Mutations in a minibinder against an SsgA family regulator

The target is an SsgA family sporulation/cell division regulator from Kitasatospora.

Target sequence: MRFLDLPDEGVRIDARVPMDLACGLGLEVRLQVGLAYRADDPMVLRLTFDMAGPADEAPVTWVISRELLLDGLDAPTGEGDVHVRPDGTDPDVLRIILRAPTGTAELRAPAPAVHAVLLRSDRLVPFGEEFSAESLERELALLLQSTEG

Starting minibinder: MTELERLALEYVRRVRKKYKGEIIFDNALGAYFRFFLAVLEFGGRLPKDLSEEEKAEIFREAWRETAKE

This is the structural model for those sequences.
């Protein structure tokens, strides 16, 4: 029997994390949010929501920067459409704030659970090493093969 | 169309294909932009005569143009 590594290409992390969504007027909805990370897409995390209703069967997936989540665990971080910050009062709560012209929505997540996912992702692709020579060379080859104009 | 403009369109199309049906927020798009610049610099293809903001606008325009495809 030859020793074989588990498939490392496409290695991914999948976690389900309970969060509260603020719906305005003090209403909160509790959801289970899928957090996904893929080593072959190292800059981002995917947050997947089951928005199931009579008219919509497809889950909604948000793609946000992994670094934004990490930095937001320590201090208010972000600009434009997504901001991440500690709660300020409850150290176990992370606030993920979506700002849009139509309004503001907020997810309140367990900070330790989000941090644990980020730590797992760091073991796959360390923070600050997403721009490895290997990854840059790979993408450059794909760009040059795909176009000449 | 300049080489930077063509490469930006190609890269952005690859990003959009990867995330078809997903919502990409500006912070994630910014991360892809920084990676794109690093790729071009690695390959000696990054123009030296453009500011960071000028390159960012080319990337943002590519993103807007490909939204219609």
């Amino acid at each position: 029997m030859r020793f074989l590594d588990l498939p490392d290409e496409g290695v991914r992390i999948d976690a389900r994390v309970p969060m509260d969504l603020a719906c305005g007027l003090g209403l909160e909805v509790r959801l289970q949010v899928g957090l996904a990370y893929r080593a072959d897409d190292p800059m981002v995390l995917r947050l997947t929501f089951d928005m199931a209703g009579p008219a919509d069967e497809a889950p909604v997936t948000w793609v946000i920067s992994r670094e934004l989540l990490l930095d937001g665990l320590d201090a208010p971080t972000g600009e434009g459409d997504v901001h991440v910050r500690p709660d300020g009062t409850d150290p176990d709560v992370l606030r993920i704030i979506l700002r849009a012209p139509t309004g503001t929505a907020e997810l309140r997540a367990p900070a330790p659970a989000v941090h644990a996912v980020l730590l797992r992702s760091d073991r796959l692709v360390p923070f600050g090493e997403e721009f490895s020579a290997e990854s840059l060379e790979r993408e450059l080859a794909l760009l040059l093969q795909s176009t000449e104009g | 169309m300049t080489e930077l403009e063509r490469l930006a369109l190609e890269y952005v199309r690859r990003v959009r294909k990867k995330y078809k049906g997903e919502i990409i927020f500006d912070n994630a798009l910014g991360a892809y932009f920084r990676f794109f610049l690093a790729v071009l610099e690695f390959g000696g293809r990054l123009p030296k005569d453009l500011s960071e903001e000028e390159k960012a606008e080319i990337f943002r325009e590519a993103w807007r143009e490909t939204a219609k495809e």

All structures and binding effects described here are computed predictions, not experimental findings.

Mutant 1. For N27S, the prediction is no real change in affinity. Binder Asn27 opens helix 2, touching target Ile64, Ser65 and Leu68. Serine keeps only the Leu68 contact and the hydrogen bond to the Ser65 backbone, which apparently suffice. The starting sequence remains the working design, the best so far and the basis for the next mutant.

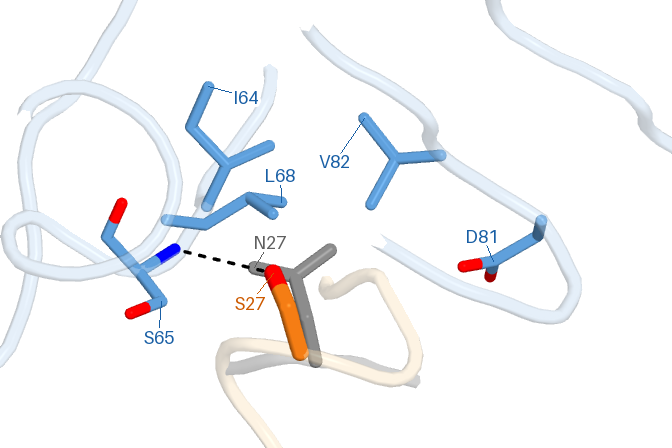
N27S near target Ile64, Ser65 and Leu68, with the old side chain gray, the new one orange and target residues blue. Here and below, any dashes link polar atoms that lie close in one sampled model; the text follows the consensus of the predictions, so the two can differ.

Mutant 2. With L7H, the modelled complex stays about as stable as before. Binder Leu7, in helix 1, only grazes target Leu143 and Thr147. Histidine settles against Thr147, while binder Glu10 loses its hydrogen bond to target Ser146. The position seems peripheral, and Leu7 stays.

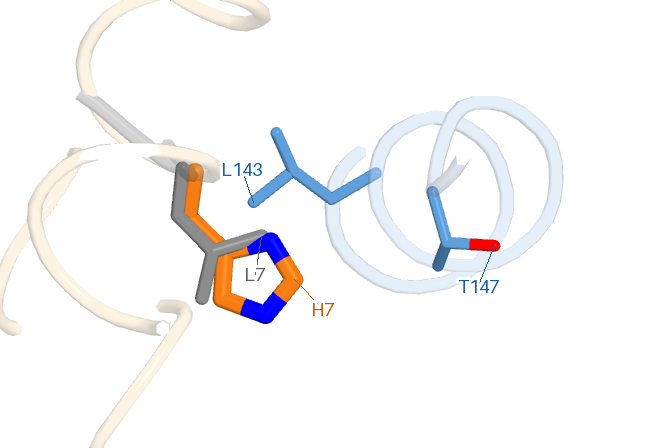
L7H beside target Leu143 and Thr147.

Mutant 3. The F35L variant is predicted to bind worse. In helix 2, binder Phe35 spans target Phe131, Ser135, Leu136 and Glu139, whereas leucine reaches only Phe131. Binder Val39 also loses target Leu136. The aromatic ring probably fills space that the smaller side chain cannot, and Phe35 is retained.

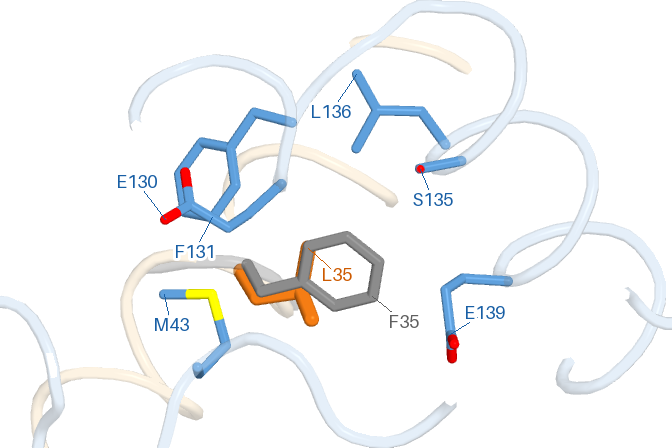
F35L among target Phe131, Ser135, Leu136 and Glu139.

Mutant 4. With Y11K in place, predicted engagement of the target is poorer than in the working design. Binder Tyr11, in helix 1, lies against target Glu139 and Leu143. Lysine still touches Leu143 and forms a salt bridge with Glu139, but binder Glu22 loses packing against target Arg46 and Val63. The new salt bridge may not repay the cost of placing a charge beside hydrophobic Leu143. Tyr11 stays.

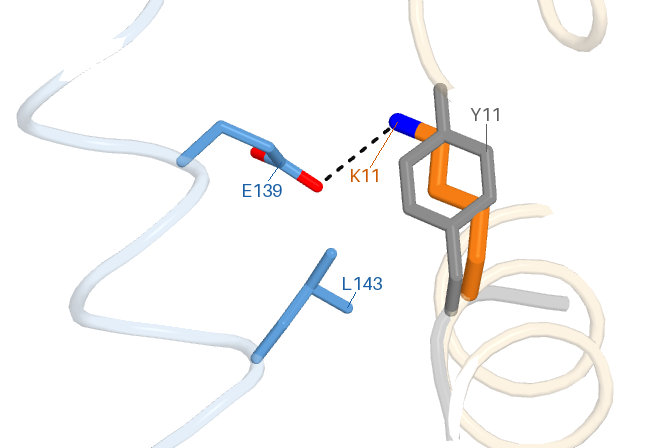
Y11K beside target Glu139 and Leu143.

Mutant 5. The E10Y/L40Y/R45E variant is expected to associate far less readily than the working design. In helix 1, Tyr10 reproduces the glutamate's contacts with target Leu143 and Ser146, hydrogen bond included. In helix 2, Tyr40 loses the leucine's marginal contact with Leu143, and in the following loop Glu45 loses the arginine's contact with target Leu144. These modest changes do not readily explain so large a drop, and no single mutation can be blamed. All are discarded.

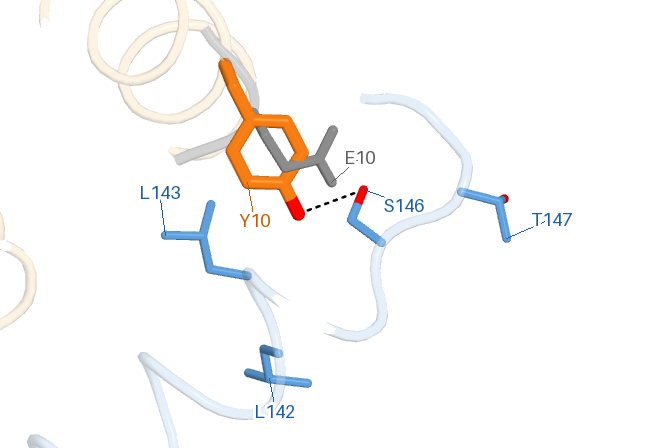
E10Y near target Leu143 and Ser146.

Mutant 6. For Y11H/E22D/I23L, the prediction is a large loss in affinity. Binder His11 hydrogen-bonds to target Glu139 but leaves Leu143. In the binder loop that runs along a target strand, the shorter Asp22 keeps Thr61 but loses Val63 and the salt bridge to Arg46. Leu23 preserves the backbone hydrogen bonds to target Thr61 and Val63 and the contact with Trp62. The losses at positions 11 and 22 are plausible causes, though neither is isolated. None is kept.

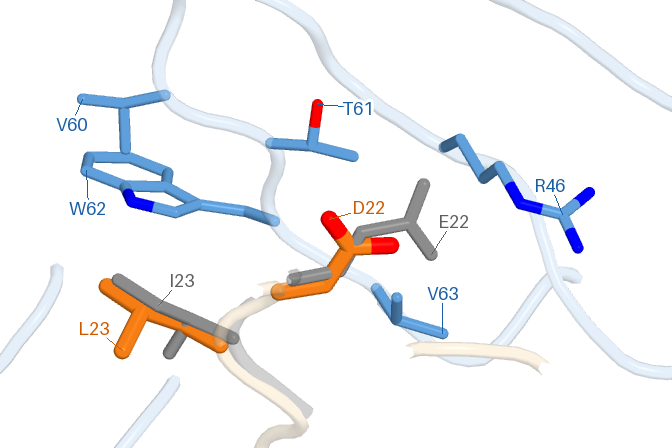
E22D and I23L near target Arg46, Thr61, Trp62 and Val63.

Mutant 7. Owing to F25M, the modelled complex strengthens. Binder Phe25, in the same loop, sits among target Trp62, Ile64, Asp81, Val82 and Leu98. Methionine retains these contacts and the backbone hydrogen bond to Val63, and adds packing against Val63, while binder Ile23 gains target Val60. A flexible hydrophobic chain may fit this pocket better than a rigid ring. F25M enters the working design.

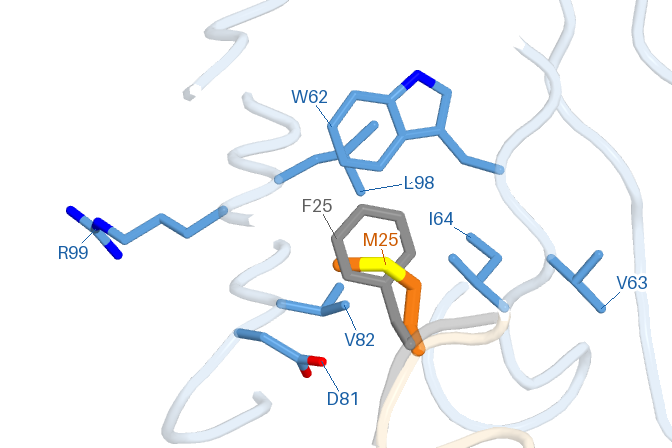
F25M among target Trp62, Val63, Ile64, Val82 and Leu98.

Mutant 8. The F42M variant is predicted to bind about equally well. Late in helix 2, binder Phe42 rests on target Leu136 and Glu137, and methionine also reaches Leu140. Binder Glu10 and Arg45 lose their contacts with target Leu143 and Leu144, respectively, perhaps offsetting this. The mutation is not adopted.

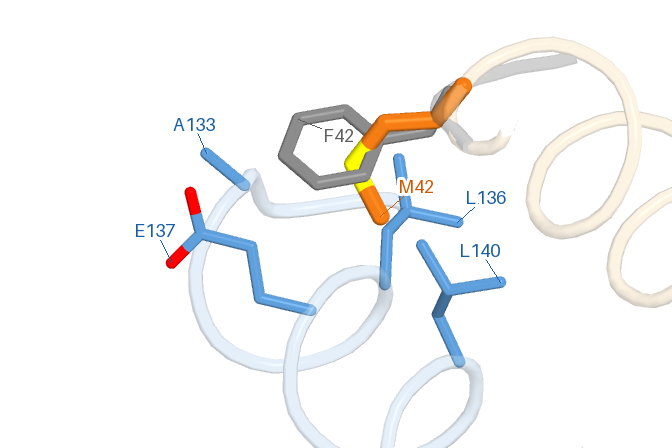
F42M against target Leu136, Glu137 and Leu140.

Mutant 9. With R14A in place, the target is engaged less well in the model. From helix 1, binder Arg14 forms a salt bridge with target Glu139 and leans on Leu142. Alanine does neither, and binder Glu10 also loses target Leu143 and its hydrogen bond to Ser146. The long, charged side chain probably helps seat this helix, and it is retained.

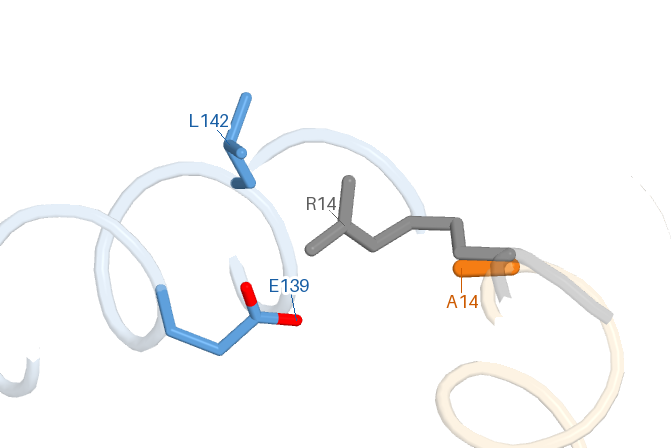
R14A opposite target Glu139 and Leu142.

Mutant 10. The N27V variant is expected to associate less readily. Valine keeps the asparagine's contacts with target Ser65, Leu68 and Val82 and adds Ile64, but loses the hydrogen bond to the Ser65 backbone. Since serine keeps that bond and is tolerated, the bond appears to matter more than extra packing. Asn27 stays.

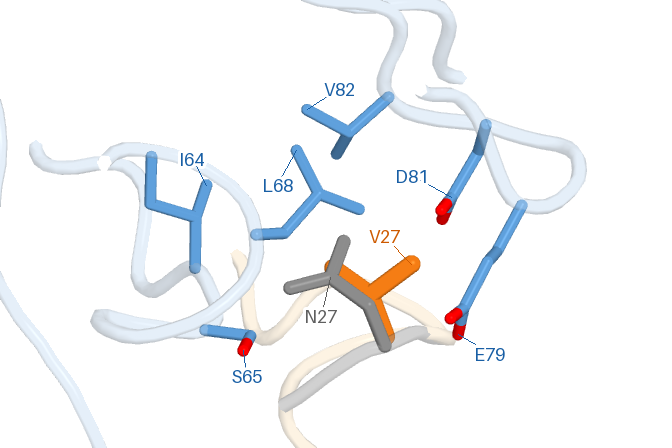
N27V near target Ile64, Ser65, Leu68 and Val82.

Mutant 11. For Y11L, the prediction is little difference in affinity. Leucine gives up target Glu139 but holds Leu143, and binder Arg14 gains hydrogen bonds to target Ser146 and the Leu142 backbone. Taken with the lysine result, this suggests that uncharged cover for Leu143 matters more than contact with Glu139. The working design keeps Tyr11.

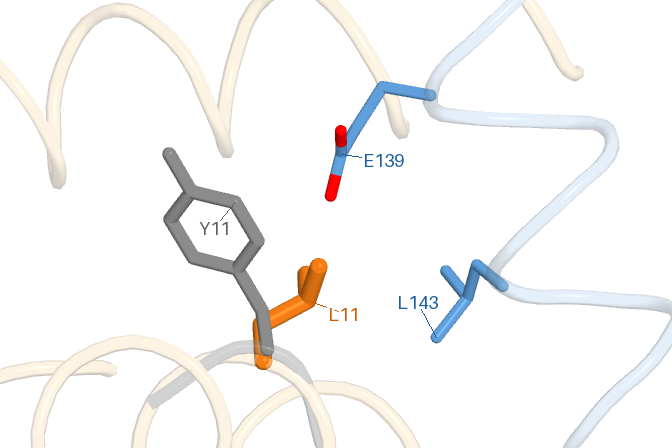
Y11L beside target Glu139 and Leu143.

Mutant 12. With L7Y, the computed complex holds about as well as before. Binder Leu7 here touches target Leu143, and tyrosine trades this for Leu144 and Thr147. As with histidine, rearranging contacts at this edge seems to matter little, and the mutation is set aside.

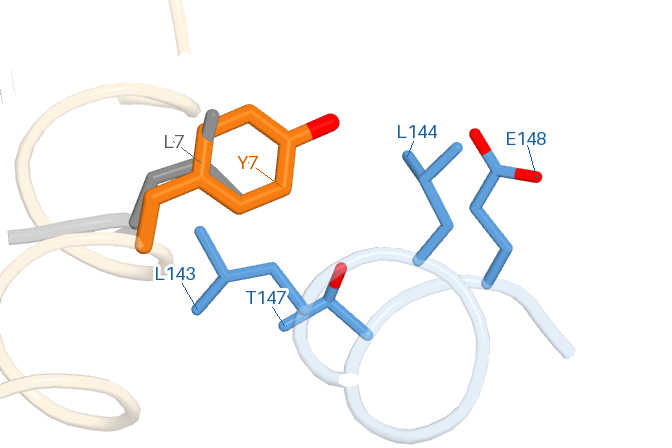
L7Y near target Leu143, Leu144 and Thr147.

Mutant 13. The I23K/N27S/F42L variant is predicted to bind better. Binder Lys23 loses target Val60 but keeps Trp62 and the backbone hydrogen bonds to Thr61 and Val63. Ser27 preserves the hydrogen bond to the target Ser65 backbone with less packing, and Leu42 adds target Leu140 to Leu136 and Glu137. N27S alone was neutral earlier, and F42M reached Leu140 without benefit, so the contacts do not identify the source of the gain. All three mutations join the working design.

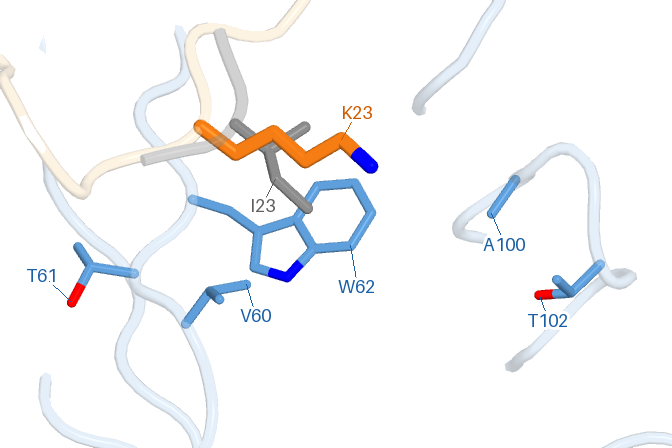
I23K near target Val60, Thr61 and Trp62.

Mutant 14. With E57A in place, predicted engagement matches that of the working design. Binder position 57 lies in helix 3 and has no persistent target contact as glutamate or alanine, which probably explains the result. Glu57 stays.

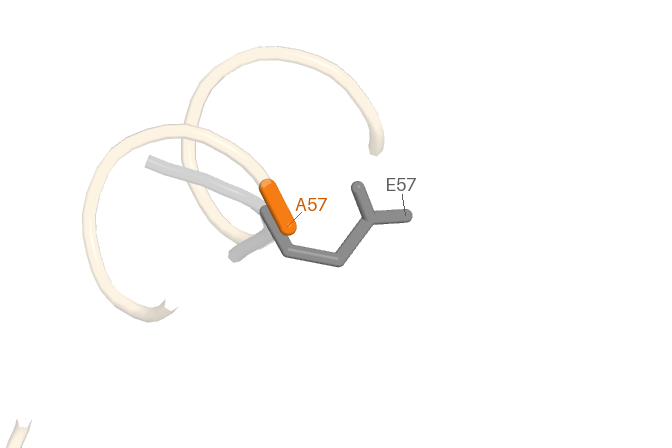
E57A, with no target residue close enough to be drawn.

Mutant 15. The Y32F variant is expected to associate more readily. Both rings, projecting from helix 2, contact target Met43 and Val44. The tyrosine's hydrogen bond to target Asp41, present at the start, is already absent from the working design. Removing an unpaired hydroxyl beside hydrophobic residues may be favorable, although no new contact accounts for the gain. Y32F is carried forward.

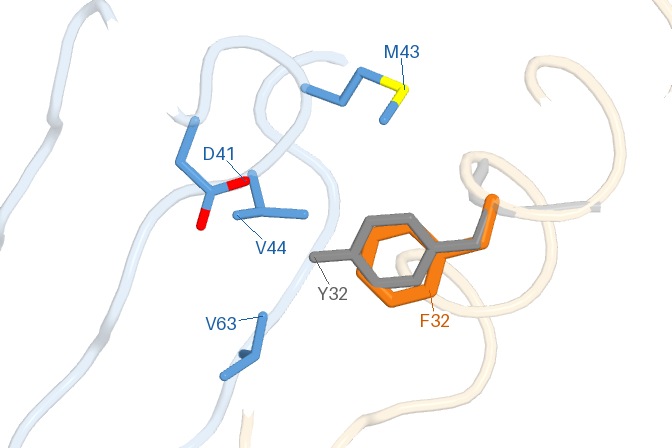
Y32F near target Asp41, Met43 and Val44.

Mutant 16. For L42M, the prediction is essentially unchanged affinity. Methionine and leucine both touch target Leu136, Glu137 and Leu140, so they appear interchangeable on this patch. Leu42 stays.

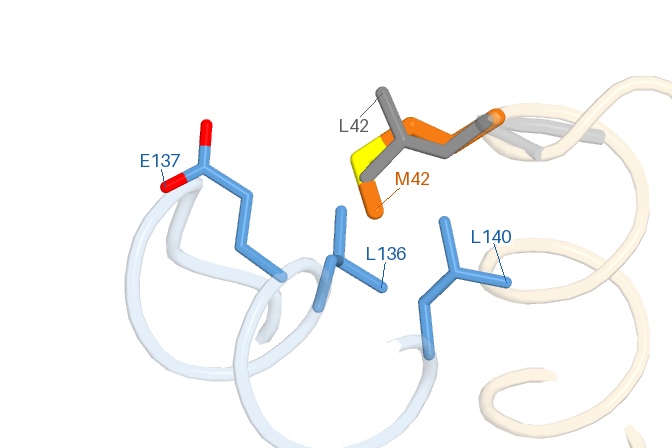
L42M against target Leu136, Glu137 and Leu140.

The best design overall is I23K/F25M/N27S/Y32F/F42L. It is predicted to bind far better than the starting design, and its interface is modelled with confidence.

Final sequence: MTELERLALEYVRRVRKKYKGEKIMDSALGAFFRFFLAVLELGGRLPKDLSEEEKAEIFREAWRETAKE

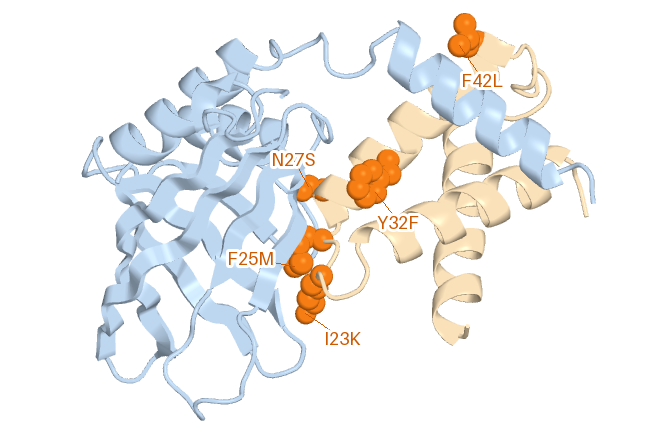
The whole final complex, with the target pale blue, the binder pale orange and side chains that differ from the start as orange spheres.

The predictions favor a binder that holds both the target strand around Val63 and the target helix from Ser135 to Thr147. At the strand, binder positions 23 and 25 supply backbone hydrogen bonds, with methionine preferred over phenylalanine at 25. Position 27 suits serine or asparagine, which can hydrogen-bond to the target Ser65 backbone, and position 32 favors phenylalanine against target Met43 and Val44. Binder Glu22 pairs with target Arg46 and is probably best kept, although it was shortened only alongside other mutations.

At the target helix, the predictions favor the large ring of binder Phe35, the salt bridge from binder Arg14 to target Glu139, tyrosine or leucine at 11, and a hydrophobic side chain at 42. Binder positions 7 and 57 tolerate the changes tried. The predictions disfavor shrinking positions 14 or 35, placing lysine at 11, and trading the hydrogen bond at 27 for hydrophobic contact.